# Editing a minibinder against a bacterial tRNA methyltransferase

The starting design is a 63-residue, three-helix minibinder. Its third helix lies across its target, a putative bacterial tRNA (cytidine(34)-2'-O)-methyltransferase, with the first helix and following loop adding contacts alongside.

Target sequence: MLFNIVLVEPEIPANTGNIARTCSVTGCSLHLVKPLGFSIEDKYLKRAGLDYWNTLDINLYNNLDDFLAKTNPALLYYATTKAKRGFTEIAYPTGAYFVFGKETKGLPEMLLRKEQERCIRVPMGFQARSLNLSNTVAIVVYEAFRQHGFQGLS

Starting binder: SRFDELSEEEKEAMRIMVESWKGKDPYAEEYLEKLKNGELSDEEVDILRFMLKIYEVVAKEEQ

All structures and binding effects here are computed and would need confirming by experiment. Each step edits the incumbent, the best binder so far.

## Step 1: E to Q at position 62

Does this variant at least match the incumbent?

Result: Yes, predicted binding is about equal, so the incumbent stays. Neither side chain, near the binder's end, holds a steady target contact. Binder K53 loses its salt bridge to target D51 at no apparent cost.

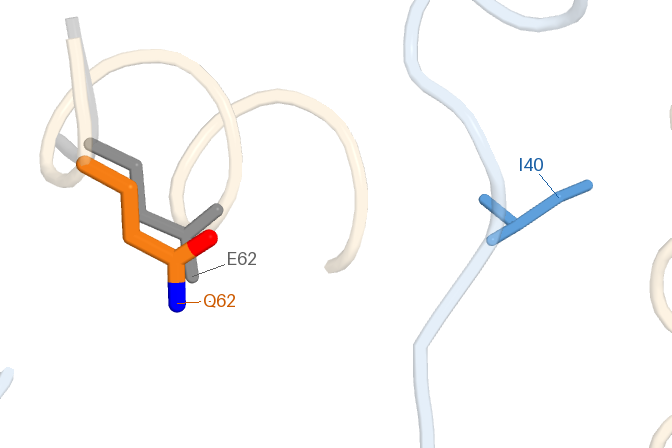
E to Q at position 62 near target I40, with the old side chain gray, the new one orange and target residues blue. Dashes in these pictures mark polar contacts in a single prediction; the description keeps to bonds found in a majority of the models.

## Step 2: Y to V at position 27, I to H at 47, K to S at 53

Would these edits disrupt binding?

Result: Yes, severely, in the prediction. Binder V27 largely loses tyrosine's contact with target A14. Binder H47 hydrogen-bonds to that alanine's backbone, while binder S53 trades the salt bridge for a hydrogen bond to target N54. The new bonds may not repay lost packing, but no edit is isolated.

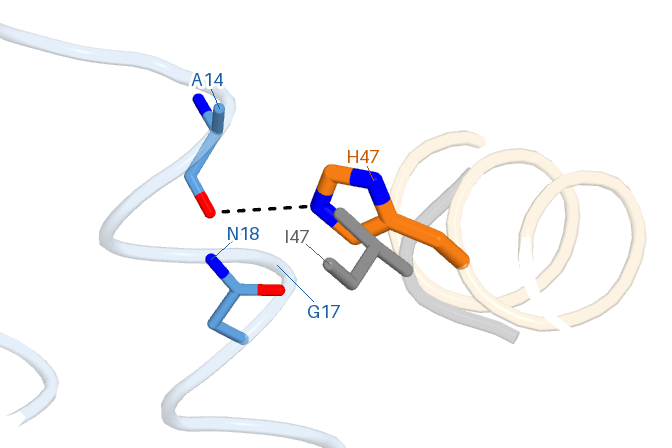
I to H at position 47, with target A14, G17 and N18.

## Step 3: P to A at position 26, K to F at 53

Does this pair strengthen binding?

Result: No, predicted binding weakens. Binder F53 gives up the salt bridge to nestle against target L50, W53, L56 and I58. In the binder's loop, alanine loses proline's contact with target I12, and perhaps useful rigidity too.

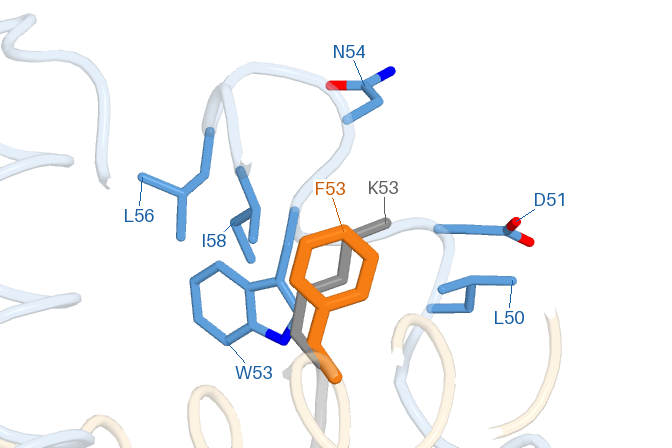
K to F at position 53, with target L50, D51, W53, L56 and I58.

## Step 4: E to D at position 9, D to N at 46

Is affinity left intact?

Result: No, computed affinity drops. Binder D9 moves against target R47, but neutral N46 on the binder cannot keep aspartate's salt bridge to target R21. That lost charge pair is a plausible cause.

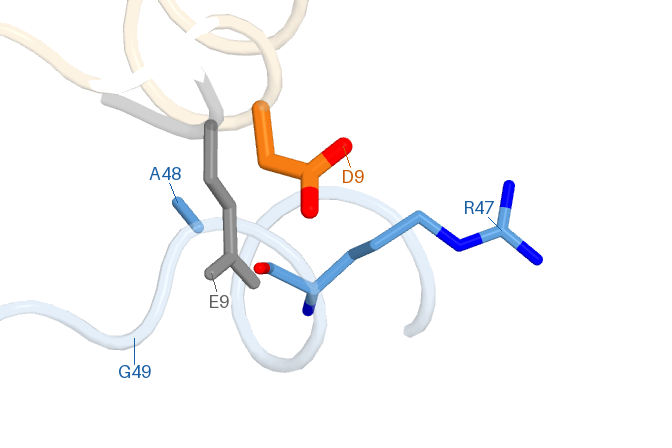
E to D at position 9, with target R47, A48 and G49.

## Step 5: W to F at position 21, I to E at 47

Might these edits make a weaker binder?

Result: Yes, a far weaker one is predicted. Binder F21 still meets target P13. Binder E47 keeps isoleucine's neighbors, target G17 and N18, and hydrogen-bonds to the latter. Burying a charge against this helix may be costly, though the smaller ring could also contribute.

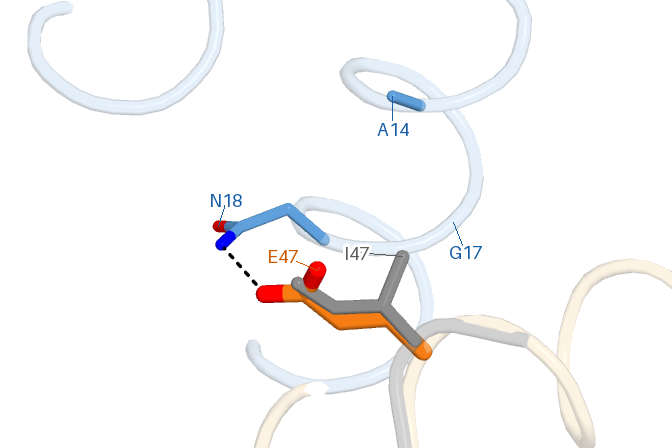
I to E at position 47, with target A14, G17 and N18.

## Step 6: D to N at position 25, L to Y at 52

In deciding what to keep, should we expect worse binding here?

Result: Yes, much worse than the incumbent. Binder N25 retains target P13 but loses I12 and the hydrogen bond to A14's backbone. Binder Y52 reaches target L45 as well as L50. Either the altered loop or the added bulk could be responsible.

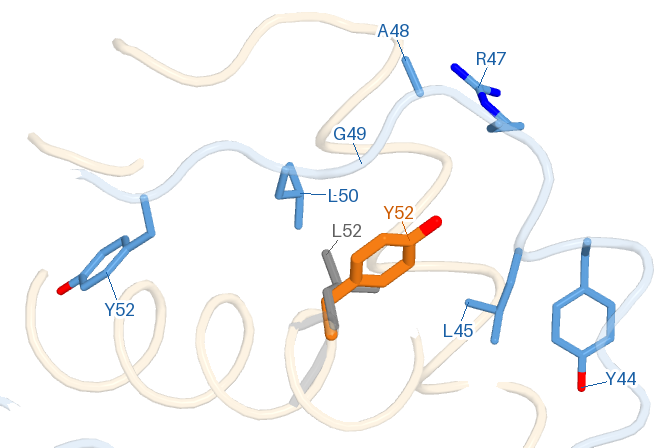
L to Y at position 52, with target L45 and L50.

## Step 7: E to V at position 43

Is this variant at least as good as the incumbent?

Result: Yes, it roughly ties in the prediction, and the incumbent stays. Both side chains rest against target R21, suggesting that this contact needs no negative charge.

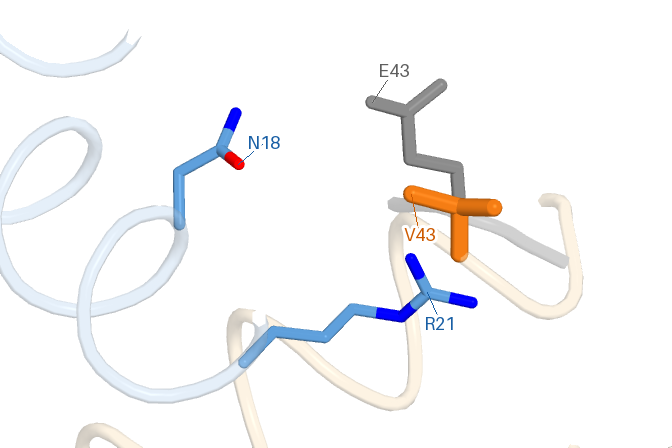
E to V at position 43, with target N18 and R21.

## Step 8: L to G at position 52

Would removing this side chain disrupt binding?

Result: No, modelled binding looks undisturbed, and the incumbent stands. Glycine only grazes target L50, while binder Y27 gains a hydrogen bond to target N132. Leucine's packing here seems dispensable.

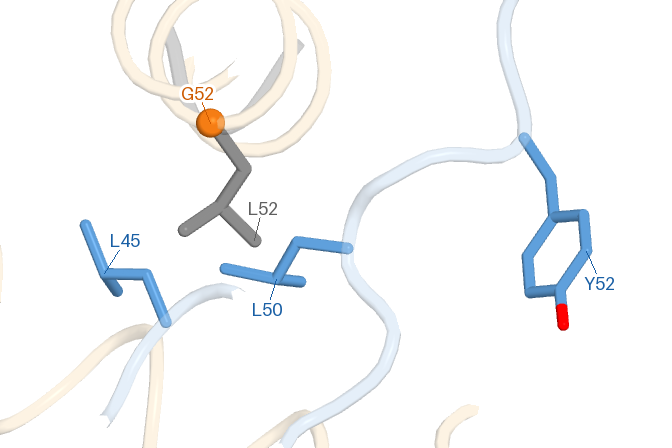
L to G at position 52, with target L45, L50 and Y52.

## Step 9: E to V at position 43, F to L at 50, E to A at 61

Do these edits bring stronger binding?

Result: Yes, stronger binding is predicted, and all three carry forward. Binder L50 keeps target A20 and R21 but releases S24, W53 and L56. Binder V43 and A61 scarcely reach target R21 and L60, respectively. Thinner contacts do not explain the gain; the valine alone made little difference, pointing to the other edits or the combination.

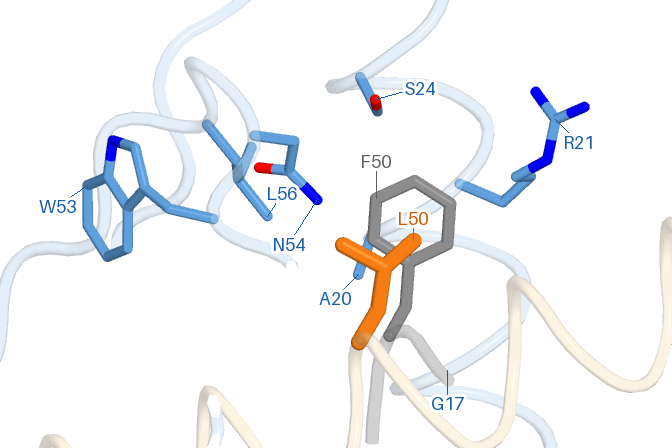
F to L at position 50, with target A20, R21, S24, W53 and L56.

## Step 10: D to G at position 25, Y to A at 31

Does affinity survive this pair?

Result: Yes, predicted affinity is essentially intact, leaving the incumbent in place. Binder G25 loses the hydrogen bond to target A14 and most packing, while binder A31 drops a marginal contact with the same residue. Glycine may let the loop resettle, as binder K24 now meets target P13.

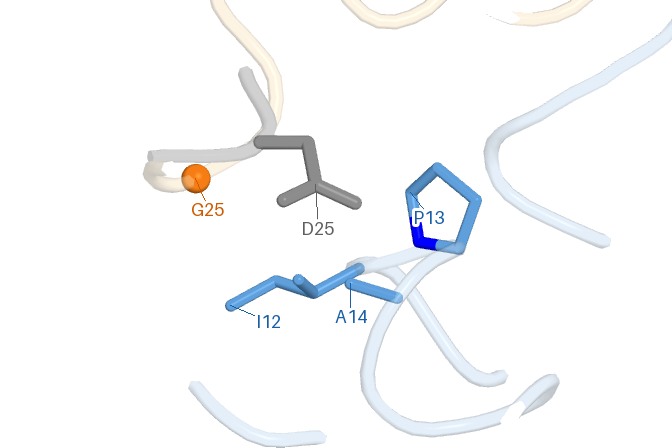
D to G at position 25, with target I12, P13 and A14.

## Step 11: D to V at position 25

Could this edit make a weaker binder?

Result: Yes, far weaker by prediction. Valine keeps only target P13, losing I12 and A14. Binder K24 also loses its hydrogen bond to target G37's backbone, and binder Y27 leaves target A14. The loop may need either aspartate's hydrogen bond or glycine's flexibility, and valine offers neither.

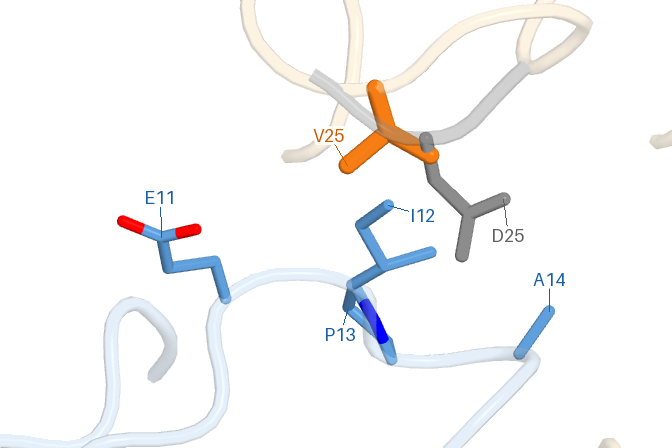
D to V at position 25, with target I12, P13 and A14.

## Step 12: E to K at position 10, E to G at 56

Should this variant bind worse than the incumbent?

Result: No, it is expected to bind better, and both edits carry forward. Where glutamate lay against target A48 and Y52, binder K10 hydrogen-bonds to A48's backbone and forms a salt bridge with target D51. Binder G56 gives up contact with target L50. Both edits remove negative charge near target D51, which may help.

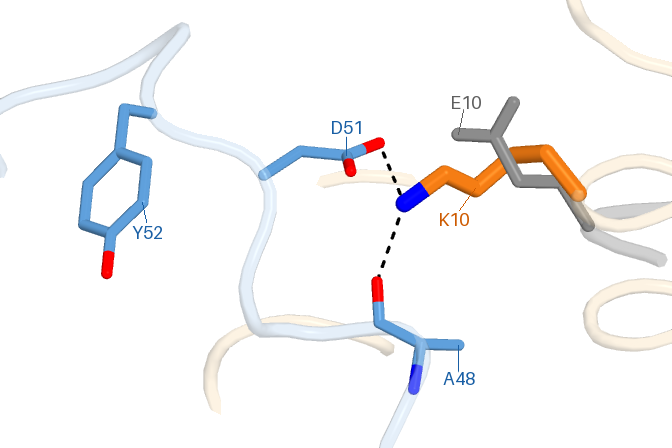
E to K at position 10, with target A48, D51 and Y52.

## Step 13: G to Q at position 56

Does this variant clear the incumbent's bar?

Result: Yes, it surpasses it in the prediction and becomes the incumbent. Glycine made no steady contact; glutamine lies against target L45 and hydrogen-bonds to the backbones of target L45 and G49. A long, neutral amide seems well suited to these backbone groups. Binder E12 and A13 also gain contact with target Y44.

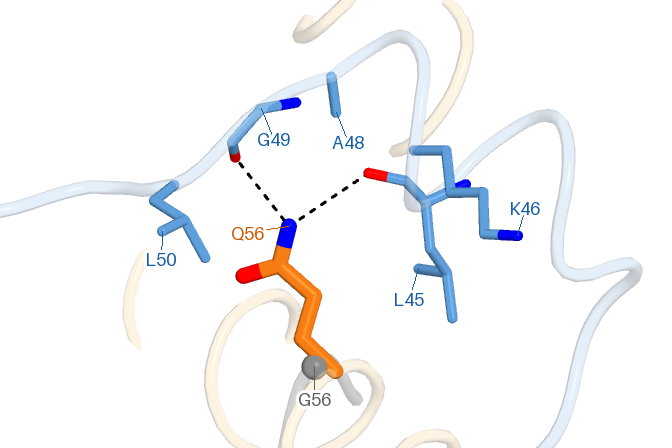
G to Q at position 56, with target L45 and G49.

## Step 14: K to Y at position 10, D to L at 25, V to E at 43

Would this trio disrupt binding?

Result: Yes, the model shows severe disruption. Binder Y10 hydrogen-bonds to target D51 instead of A48's backbone, and binder E43 still meets target R21. Binder L25 loses the hydrogen bond to target A14, as valine did, making it a suspect without isolating it.

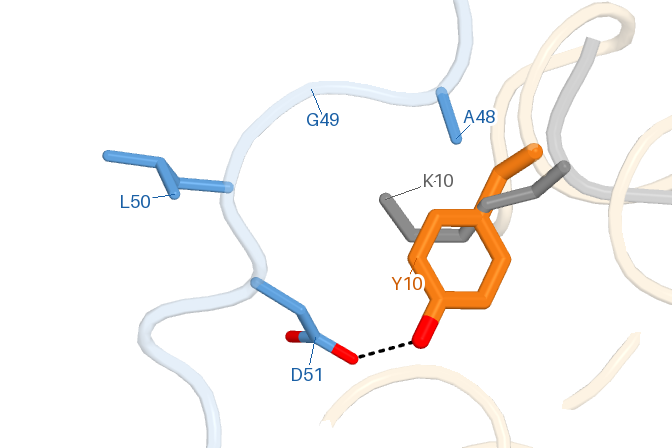
K to Y at position 10, with target A48 and D51.

## Step 15: D to A at position 25, Y to K at 55

Does stronger binding follow from this pair?

Result: No, predicted binding weakens greatly. Binder A25 only brushes target P13 and loses the bond to A14. Binder K55 hydrogen-bonds to target S39's backbone and keeps I40 and L45, but loses tyrosine's contact with F38. A charge probably suits this greasy patch poorly, though the loop edit may suffice.

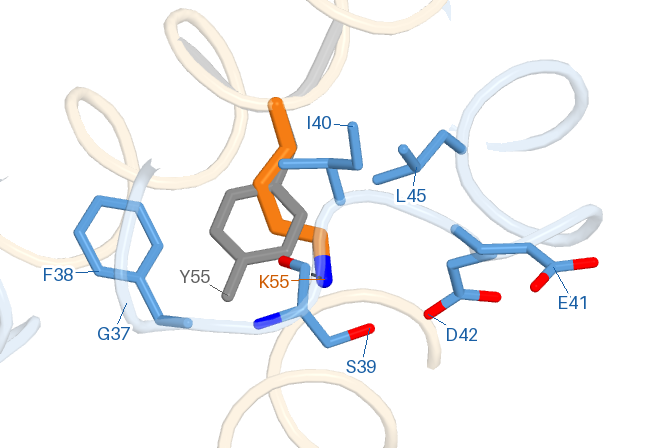
Y to K at position 55, with target F38, S39, I40 and L45.

## Step 16: E to M at position 9, I to W at 16

Do these edits preserve affinity?

Result: No, modelled affinity falls. Binder M9 still meets target R47, but without a complementary charge. Binder W16 keeps target Y44 and loses I40, perhaps because its large ring fits less snugly than isoleucine.

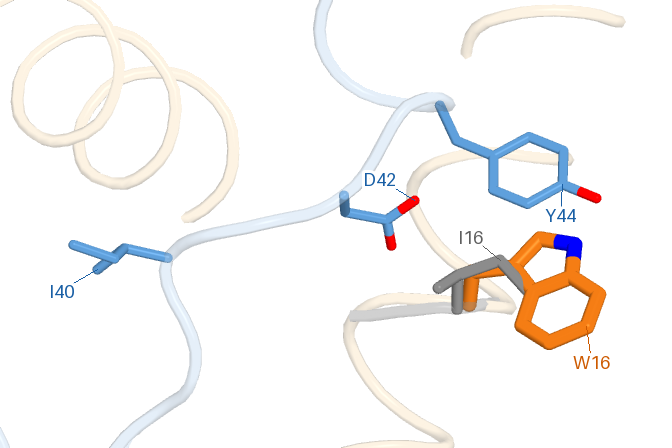
I to W at position 16, with target I40, D42 and Y44.

## What this target wants

The best design comes from step 13 and is predicted to bind far better than the start, with a confidently modelled interface. Its new residues are K10, V43, L50, Q56 and A61.

Final binder: SRFDELSEEKKEAMRIMVESWKGKDPYAEEYLEKLKNGELSDVEVDILRLMLKIYQVVAKAEQ

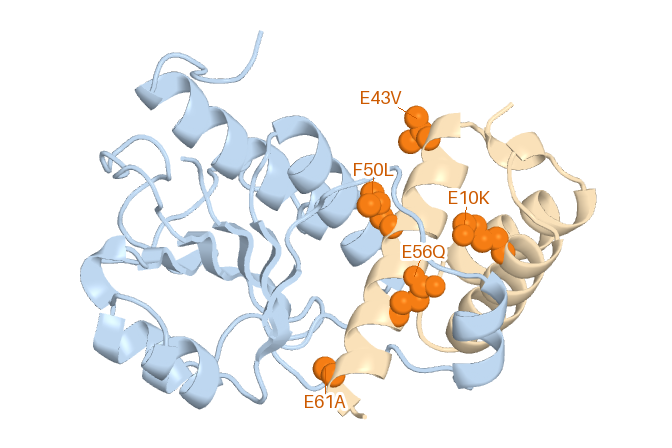
The final complex, with the target pale blue, the binder pale orange and side chains that differ from the start as orange spheres.

The predictions favor a largely hydrophobic third helix. Binder I47 and L50 cover the target helix from G17 to R21, while binder M51, I54 and Y55 surround target F38, and binder V57 and V58 meet target L60. Binder I16 and W21 add packing on target I40 and P13, respectively. This picture rests on contacts and grouped edits.

Around that core, the predictions favor aspartate at binder position 46 for target R21, lysine at 10 near target A48 and D51, and glutamine at 56 for the target backbone. At binder position 25 they favor aspartate, with glycine tolerated in one pairing. Binder positions 43, 52 and 62 appear more forgiving.

The predictions argue against valine at binder position 25. Less certainly, because other edits accompany them, they disfavor asparagine, leucine or alanine there, histidine or glutamate at 47, lysine at 55 and tryptophan at 16.